The starting design is an antibody Fv set against the C-terminal end of an AraC family transcriptional regulator from Paenibacillus, which it grips through its three heavy-chain CDR loops. All structures are predictions, and effects on binding are inferred from them rather than measured. Residues are numbered sequentially along each chain.

Target sequence: MFKKELQVTFTKYLTEKRIKRACELLRNTDCPIGEVSERTGYRDLFYFAKLFKKKMGCTPSEYRYDARPG

Starting design: VH: EVQLVESGGGLVQPGRSLKLSCLASGSSFRLTKAKWIRQAPGKGLEWVASIGLITGNTYYADTVKGRFTISRDNARNTLYLQMTSLRSEDTALYYCAAERRISPRNLLEFWGPGTVVTVSS VL: EIVLTQSPTTMAASPGEKVTLNCLASSSVSSVTWYQQKSGASPKLWIYGTSNLASGVPNRFSGSGSGTSYSLAISSMEAEDVATYYCLHADKNGIYTFGAGTKLELK

In silico complex, binder last:
């Protein structure tokens, strides 16, 4: 019971850190979305995009567009 | 449908400050970039400032840089323009405007009716 | 920095006449956007991506151009088309540049 709850908390924490890193890459680089996925620990771009949208309320492309001047 | 309504305009003396608000309402609230655009009496449109509603990143026209601050409160669906060191050339009707996330880019699809700022001695 | 020069500054047209409004960019741009502003109202998105009509825009309107030369045309002037029309370019740095506008009046 306690072991399973700690594993869920760690997984949630790790996911939050990976998404934060993805946001930094989207803001600060022109790195293709597929590369952003790989560099943040997600080999499946489709899974990454779905997870990002679930966590952020927008797609990676929408996030990048919002962050840029034009 | 998204509606934008500005408030906070008024008559102020040069050197004073004023804060404009823009309240967004409606059933489809998927906006991305928002801007303040102003129009001096009898003149054309001039971009003032932009903000990413998701990221909070801000951009300013050179004519207002250092004096104006654009911000947002997503919990209240409100965009702000804090204006300081106001000058007579800041006299204008101030519009807020916004882009739809899923629309073609750089299109200000939604506009408020504007709020009047008059800077006069 | 891109400057957009609109011509003419003012134009009058009779009902049924063809109208052409011009927007000249100081250097090549990929597209322009047009806004319509009626007296006492906020601007409305009218034409985007040079030639695409915004929702609710009558089919008598069209947009065209490339490089530095762009235009908005009305095939047959109607009284409801009385407005000021602005062209716009947004650069990659987020700077919005509006033309000074063309005021279209009924003759």
């Amino acid at each position: 019971m306690f072991k399973k709850e700690l594993q869920v908390t760690f997984t949630k924490y790790l996911t939050e850190k990976r998404i934060k890193r993805a946001c930094e890459l989207l803001r600060n680089t022109d790195c293709p979305i597929g590369e952003v996925s790989e560099r943040t620990g997600y080999r499946d771009l489709f899974y990454f995009a779905k997870l990002f949208k679930k966590k952020m309320g927008c797609t990676p492309s929408e996030y990048r567009y919002d962050a840029r001047p034009g | 449908e998204v509606q934008l309504v500005e408030s906070g305009g008024g008559l102020v003396q040069p050197g004073r400050s004023l804060k404009l608000s823009c309240l967004a309402s409606g059933s489809s609230f998927r906006l991305t970039k928002a801007k303040w655009i102003r129009q001096a009496p009898g003149k054309g449109l001039e971009w003032v400032a932009s903000i990413g509603l998701i990221t909070g990143n801000t951009y300013y026209a050179d004519t207002v840089k250092g004096r104006f601050t654009i911000s947002r409160d997503n919990a209240r669906n409100t965009l702000y323009l804090q204006m300081t060191s106001l000058r007579s050339e800041d006299t204008a009707l101030y519009y807020c405007a916004a882009e739809r996330r899923i629309s073609p880019r750089n299109l200000l699809e939604f506009w408020g009716p504007g709020t009047v700022v008059t800077v006069s001695s | 920095e891109i400057v957009l020069t609109q011509s003419p500054t003012t134009m009058a047209a009779s009902p049924g006449e063809k109208v052409t409004l011009n927007c000249l960019a100081s250097s090549s741009v990929s597209s322009v956007t047009w806004y319509q502003q009626k007296s006492g109202a906020s601007p409305k998105l009218w034409i985007y991506g040079t030639s695409n009509l915004a929702s609710g825009v009558p089919n008598r309107f069209s947009g065209s151009g490339s490089g530095t030369s762009y235009s908005l045309a009305i095939s047959s002037m109607e009284a409801e088309d009385v407005a000021t029309y602005y062209c716009l370019h947004a650069d990659k740095n987020g700077i919005y540049t509006f033309g000074a506008g063309t005021k279209l009046e009924l003759k």

The site is a short helix and the tail that follows it. Target D66 accepts hydrogen bonds from heavy-chain T32, the backbone of heavy-chain residues 53–55 and the T55 hydroxyl. Target Y65 lies among heavy-chain T32, K33, E99, R105 and N106, while heavy-chain K33, N57 and Y59 bond to the target backbone between Y65 and P69. Each mutant is compared with the parent, the best design up to that point.

The first mutant carries light-chain Y96R, replacing a CDR-L3 tyrosine that has no consistent contact with the target. It ranks higher and becomes the parent. The arginine rests against target G70 and hydrogen-bonds to its backbone, although heavy-chain T55 loses a bond to target R27. G70 ends the modelled chain, so a long, positive side chain plausibly suits its terminal carboxylate.

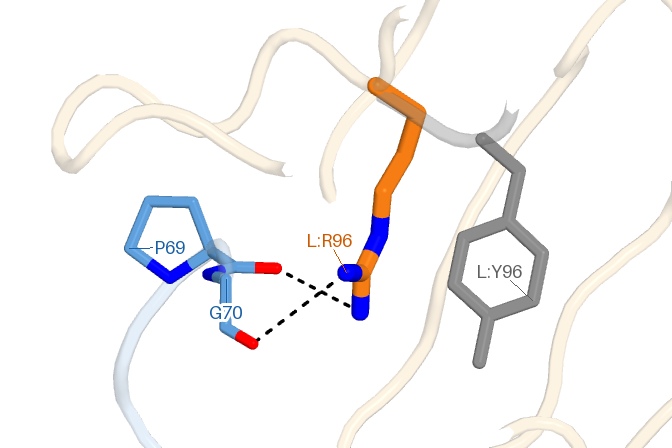
Light-chain Y96R beside target P69 and G70, with the old side chain gray, the new one orange and target residues blue. These views use one predicted model apiece and draw its polar contacts as dashes; a bond that most other predictions lack is treated as absent in the text.

Heavy-chain I54R alters a CDR-H2 isoleucine that lies against target C58, Y63 and D66. The edit is expected to reduce affinity sharply. Arginine keeps the backbone bond to D66 and reaches the backbone of target M56, but leaves Y63. A flexible, charged group is probably a poor substitute on this largely nonpolar patch.

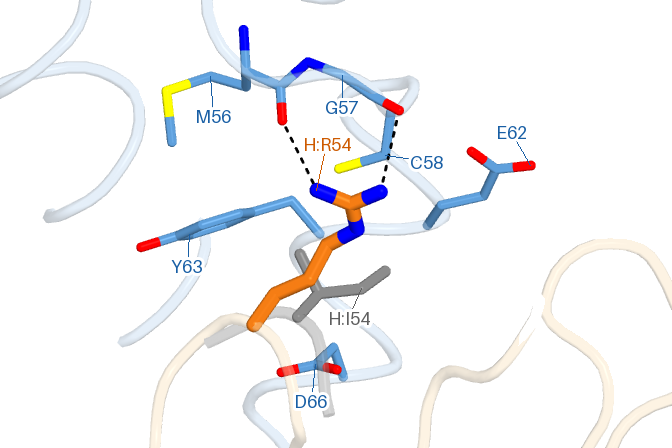
Heavy-chain I54R with target M56, C58, Y63 and D66.

Heavy-chain G52H+N106Y is combined with light-chain R96Q. The glycine grazes target D66, the asparagine is marginally near target Y65 and G70, and the arginine bonds to G70. This mutant ranks far lower, and its placement on the target is unreliable. Histidine may crowd the loop around D66, but the loss of arginine or the bulk of tyrosine could also matter.

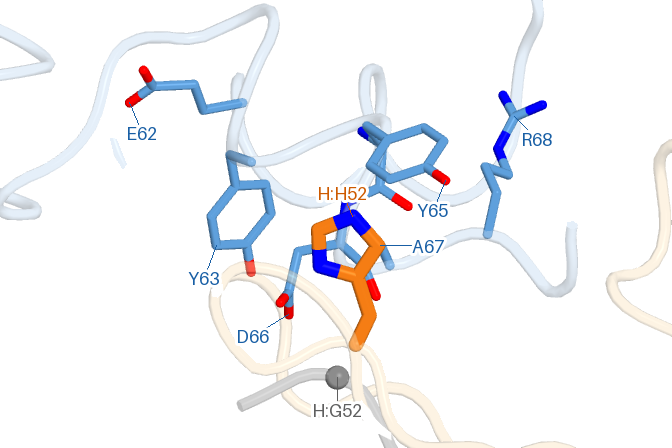
Heavy-chain G52H, superposed on the parent's pose, near target Y65, D66 and A67.

In heavy-chain G52R+L53M+P104L, the glycine borders target D66, the leucine bonds to D66 through its backbone, and the CDR-H3 proline makes no regular contact. The combination is predicted to be very harmful. No dependable complex emerges. Arginine might seem a natural partner for aspartate, but position 52 may have no room for it.

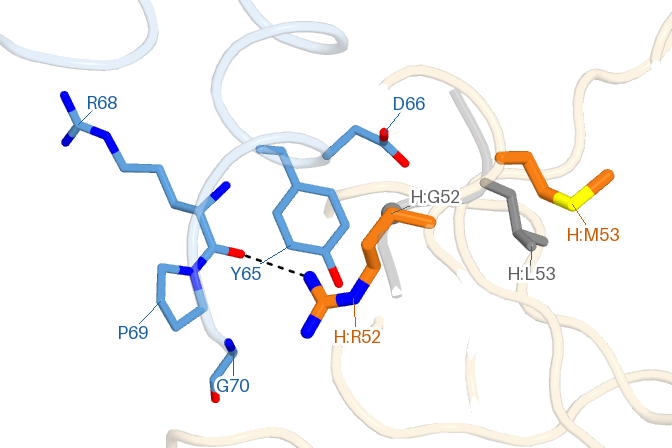
Heavy-chain G52R+L53M with target Y65, D66 and R68.

Heavy-chain L53K+T55Y comes with light-chain R96L. The leucine and threonine both bond to target D66, the threonine also nestles against target Y63 and A67, and the arginine holds target G70. A large drop in affinity is expected. The backbone bonds to D66 survive, but the tyrosine lies against target R27 and Y63 without replacing the threonine's hydroxyl bond. Heavy-chain T32 releases target Y65 and D66, and light-chain L96 does not engage G70. New contacts from heavy-chain I102 to target E62 and D66 apparently cannot offset these losses.

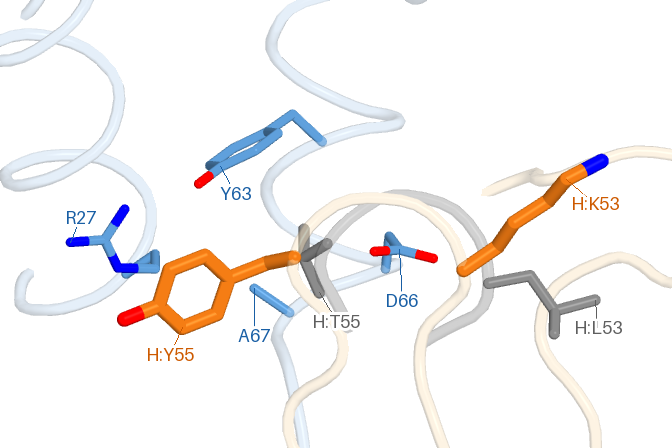
Heavy-chain L53K+T55Y with target R27, Y63, D66 and A67.

Heavy-chain I54L+R101S+N106Q changes the isoleucine on target C58, Y63 and D66, an arginine leaning on target E62, and the asparagine near target Y65 and G70. The mutant ranks lower. Leucine preserves the isoleucine's contacts and glutamine makes a backbone bond to Y65, but serine scarcely reaches E62. Removing a positive charge beside that glutamate is a plausible cause, though it is not tested alone.

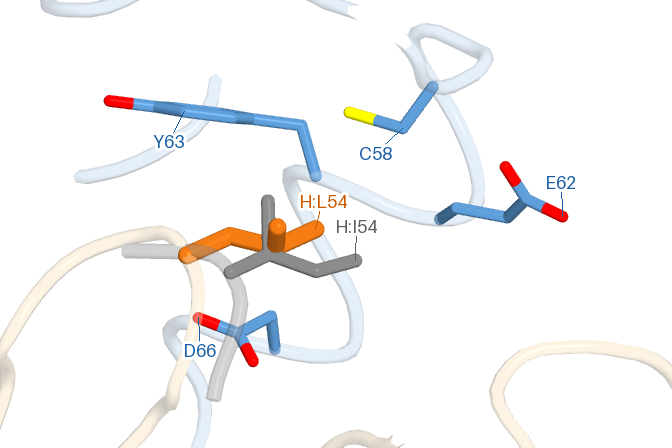
Heavy-chain I54L with target C58, Y63 and D66.

Heavy-chain T32N replaces the CDR-H1 threonine that touches target Y65 and hydrogen-bonds to target D66. This edit is predicted to be harmful. Asparagine stays against Y65 but loses the D66 bond, while a bond to target G70 passes from heavy-chain K33 to S50. The longer amide seems unable to reproduce the geometry of the threonine hydroxyl.

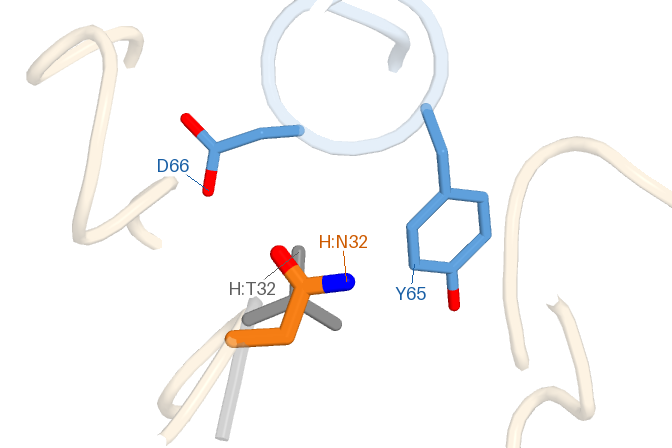
Heavy-chain T32N with target Y65 and D66.

Another mutant joins heavy-chain G52R+N106Q to light-chain G94A, at positions that only skim target D66, Y65/G70 and P69, respectively. It ranks far below the parent and cannot be placed with confidence. N106Q has already appeared in a well-defined complex, so suspicion falls more on G52R, without excluding G94A.

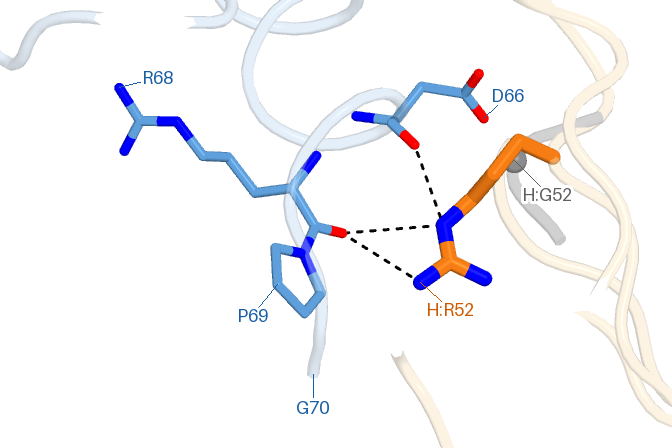
Heavy-chain G52R with target D66, R68, P69 and G70.

Heavy-chain T55S removes a methyl group from the threonine that touches target Y63, D66 and A67 and bonds to D66. The edit is predicted to be harmless but no improvement, so the parent stays. Serine retains the backbone and hydroxyl bonds and gives up only the close packing with D66. The hydroxyl evidently matters more than the methyl.

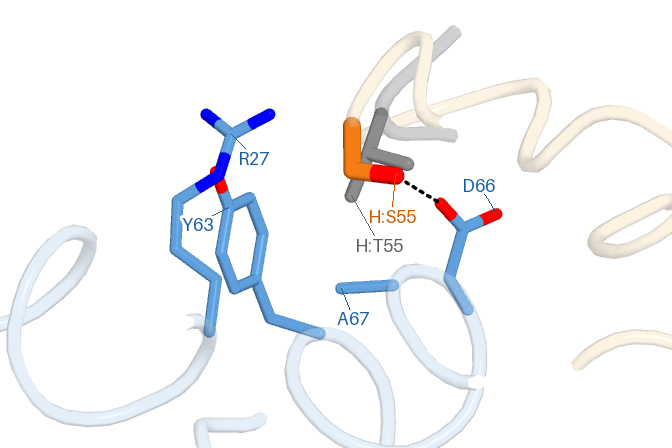
Heavy-chain T55S with target Y63, D66 and A67.

Heavy-chain G52L+L53F+E99F alters the glycine next to target D66, the leucine whose backbone bonds to it, and a CDR-H3 glutamate that touches and hydrogen-bonds to target Y65. Affinity is expected to fall steeply. The model finds no credible arrangement of the complex. Crowding in CDR-H2 and the loss of a polar partner for Y65 are both possible explanations.

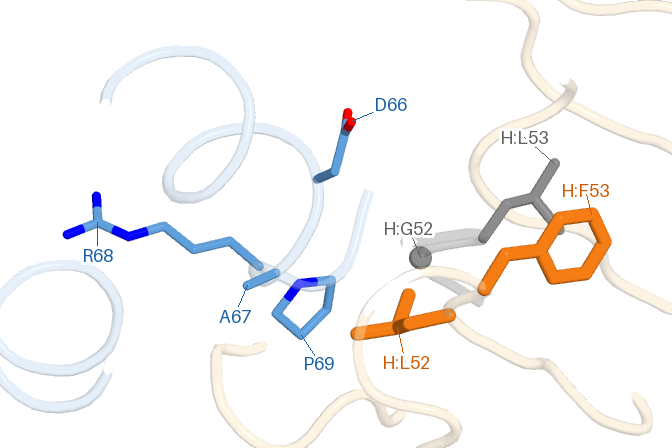
Heavy-chain G52L+L53F with target D66, A67 and R68.

Heavy-chain N57Y+R105V is paired with light-chain G94S. The asparagine touches target A67 and bonds to its backbone, while the arginine and glycine sit at the fringes of target Y65 and P69, respectively. This mutant ranks higher, and all three edits pass into the new parent. Tyrosine trades the hydrogen bond for contact with both target R27 and A67, while valine and serine remain peripheral. Heavy-chain Y59 gains a bond to R27 and light-chain K92 makes a backbone-to-backbone bond with target G70, although heavy-chain K33 loses its bond to P69. An aromatic ring suits an arginine neighbour, but the gain cannot be assigned to any one edit.

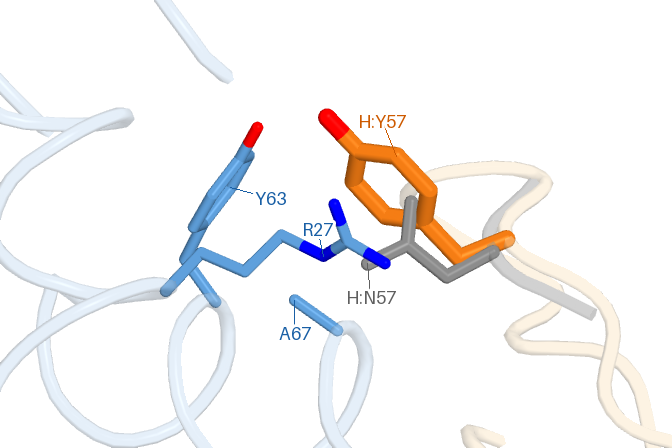
Heavy-chain N57Y with target R27, Y63 and A67.

Heavy-chain R30E+I54V+I102L involves an arginine that brushes target G57, the isoleucine now touching target C58 and D66, and another isoleucine just within reach of target E62. Together the edits are expected to reduce affinity. Valine keeps the contacts at position 54, leucine settles against E62, glutamate stays clear of the target, and heavy-chain N106 gains contact with target Y65. These changes do not readily explain the decline.

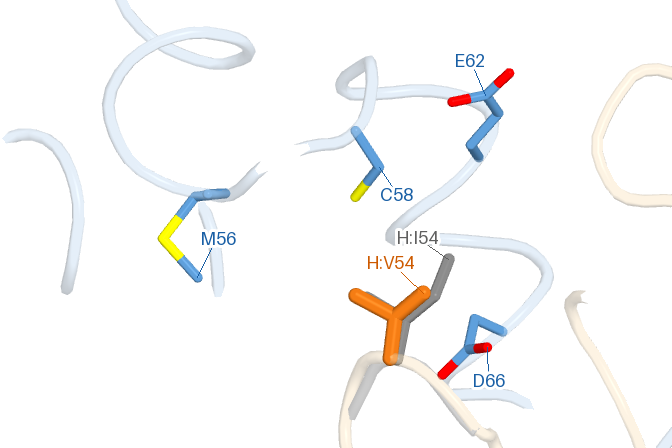
Heavy-chain I54V with target C58, E62 and D66.

Heavy-chain R30S+G52S and light-chain D91H together alter residues in glancing contact with target G57, D66 and G70, respectively. The mutant ranks much lower, with no trustworthy binding mode. Even serine may be too large at position 52, or the loop may need a backbone shape that favors glycine, although the other edits could contribute.

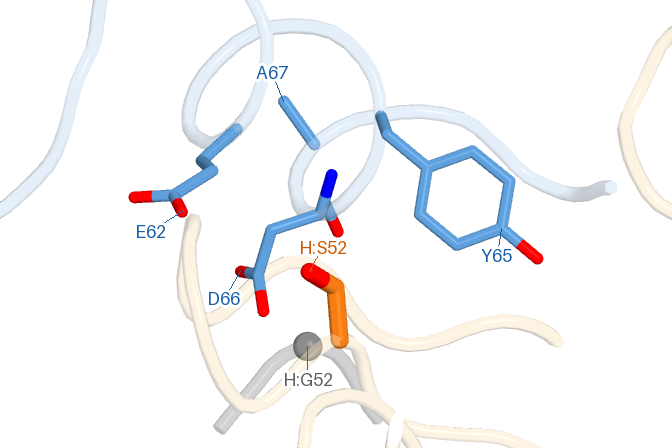
Heavy-chain G52S, superposed on the parent's pose, near target Y65, D66 and A67.

Heavy-chain T55H puts a ring in place of the threonine that bonds to target D66 and touches Y63 and A67. The prediction is that this is highly harmful. Histidine keeps the backbone bond and Y63 contact and reaches the backbone of target M56, but loses A67 and the side-chain bond to D66. Despite some new contacts nearby, heavy-chain T32, Y59 and R101 lose their bonds to target D66, R27 and G57, respectively. The ring probably shifts the whole fit.

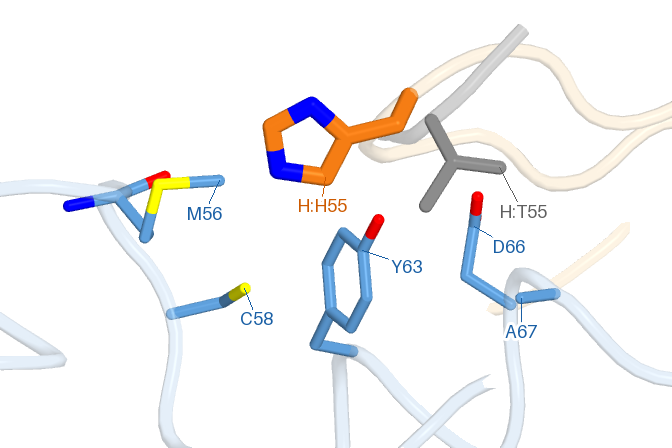
Heavy-chain T55H with target M56, Y63, D66 and A67.

Heavy-chain V105P replaces a CDR-H3 valine that only grazes target Y65. The mutant ranks about level with the parent, which is retained. Proline makes no lasting contact, suggesting that this side chain contributes little to the interface.

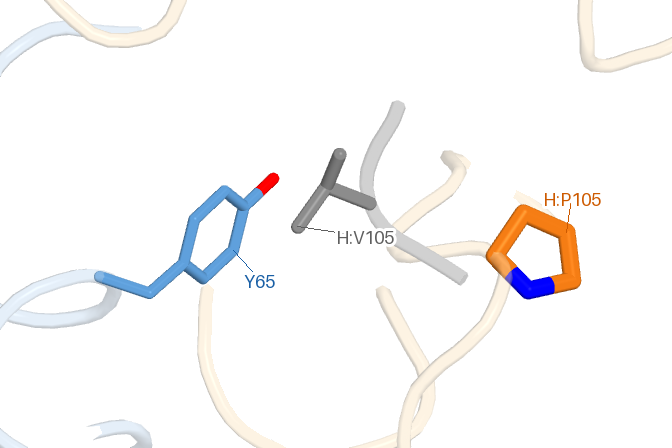
Heavy-chain V105P near target Y65.

Heavy-chain T55S returns in the current parent, where the threonine still bonds to target D66 and touches Y63 and A67. It is again predicted to be harmless, and is not adopted. Serine preserves the same hydrogen bonds, supporting the need for a small hydroxyl side chain.

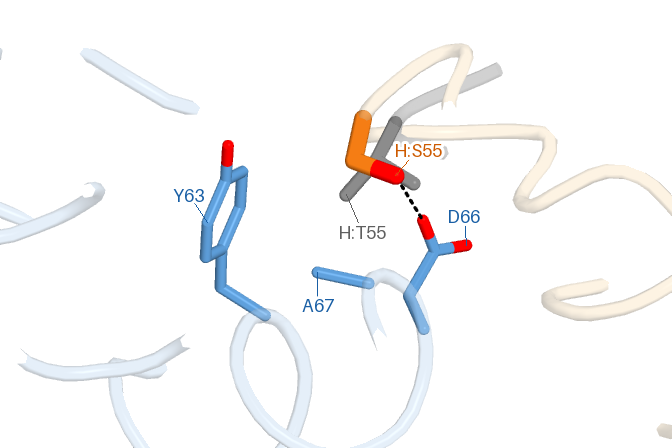
Heavy-chain T55S in the current parent, with target Y63, D66 and A67.

Heavy-chain T32S+L53F+G56D changes the threonine that engages target Y65 and D66, the leucine with a backbone bond to D66, and a glycine at the edge of D66. A major reduction in affinity is expected. Phenylalanine keeps the backbone bond, but serine makes only faint contact, aspartate makes no consistent contact, and heavy-chain T55 sits less snugly against D66. A looser hold at position 32 and a new negative charge near D66 may both contribute.

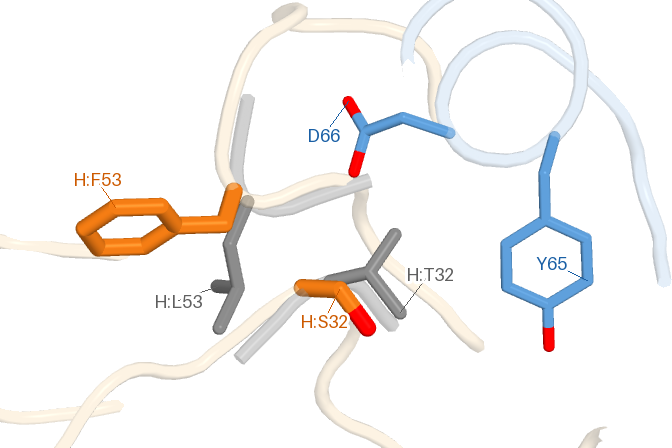
Heavy-chain T32S+L53F with target Y65 and D66.

Heavy-chain I54K+G56L+N106L replaces the isoleucine on target C58 and D66, the glycine beside D66, and the asparagine bordering target Y65. This combination ranks far lower. Lysine keeps C58 and the backbone bond but no longer lies against D66, and neither leucine makes substantial contact. Heavy-chain T55 gains a bond to the D66 backbone, while heavy-chain T32 and R101 lose theirs to target D66 and G57. The result echoes I54R, though the leucines may share responsibility.

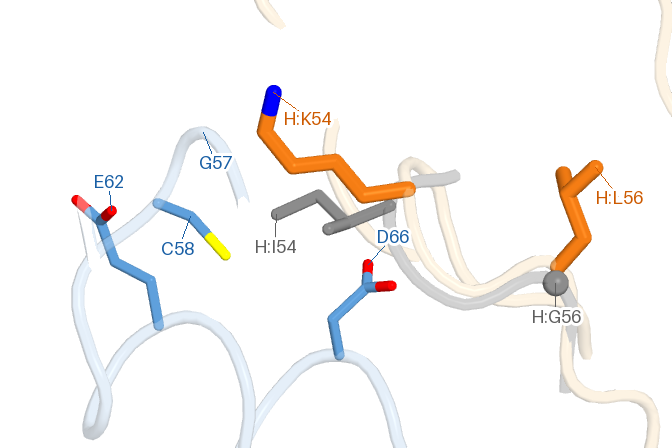
Heavy-chain I54K+G56L with target G57, C58, E62 and D66.

The best design overall carries heavy-chain N57Y+R105V and light-chain G94S+Y96R. It ranks far higher than the starting design, and its interface is predicted with moderate confidence.

Final design: VH: EVQLVESGGGLVQPGRSLKLSCLASGSSFRLTKAKWIRQAPGKGLEWVASIGLITGYTYYADTVKGRFTISRDNARNTLYLQMTSLRSEDTALYYCAAERRISPVNLLEFWGPGTVVTVSS VL: EIVLTQSPTTMAASPGEKVTLNCLASSSVSSVTWYQQKSGASPKLWIYGTSNLASGVPNRFSGSGSGTSYSLAISSMEAEDVATYYCLHADKNSIRTFGAGTKLELK

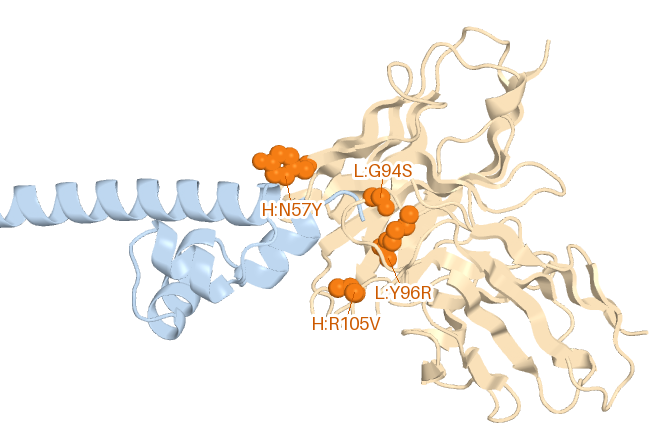
The whole final complex, with the target pale blue, the binder pale orange and side chains that differ from the start as orange spheres.

The predictions favor a binder that surrounds target D66 with the backbone of heavy-chain residues 53–55 and with short hydroxyl side chains: threonine at 32, and threonine or serine at 55. They favor isoleucine at heavy-chain 54 against target C58, and keeping glycine at heavy-chain 52 and 56, although those glycines are only ever changed alongside other residues. In the best model, heavy-chain E99 provides a polar partner for target Y65, heavy-chain R101 bonds to the backbone of target G57, and heavy-chain Y57 and Y59 cover target R27 and A67–P69 with aromatic rings.

At the target's tail, the predictions favor positive and hydrogen-bonding groups. Heavy-chain K33 and K35, light-chain R96 and the backbone of light-chain K92 gather around target G70, and light-chain N93 bonds to target R68. This arrangement might differ if the natural protein continues beyond G70. The models argue against rings at heavy-chain 55, long charged side chains at heavy-chain 54, added bulk at heavy-chain 52, and edits that cost heavy-chain T32 its bond to target D66.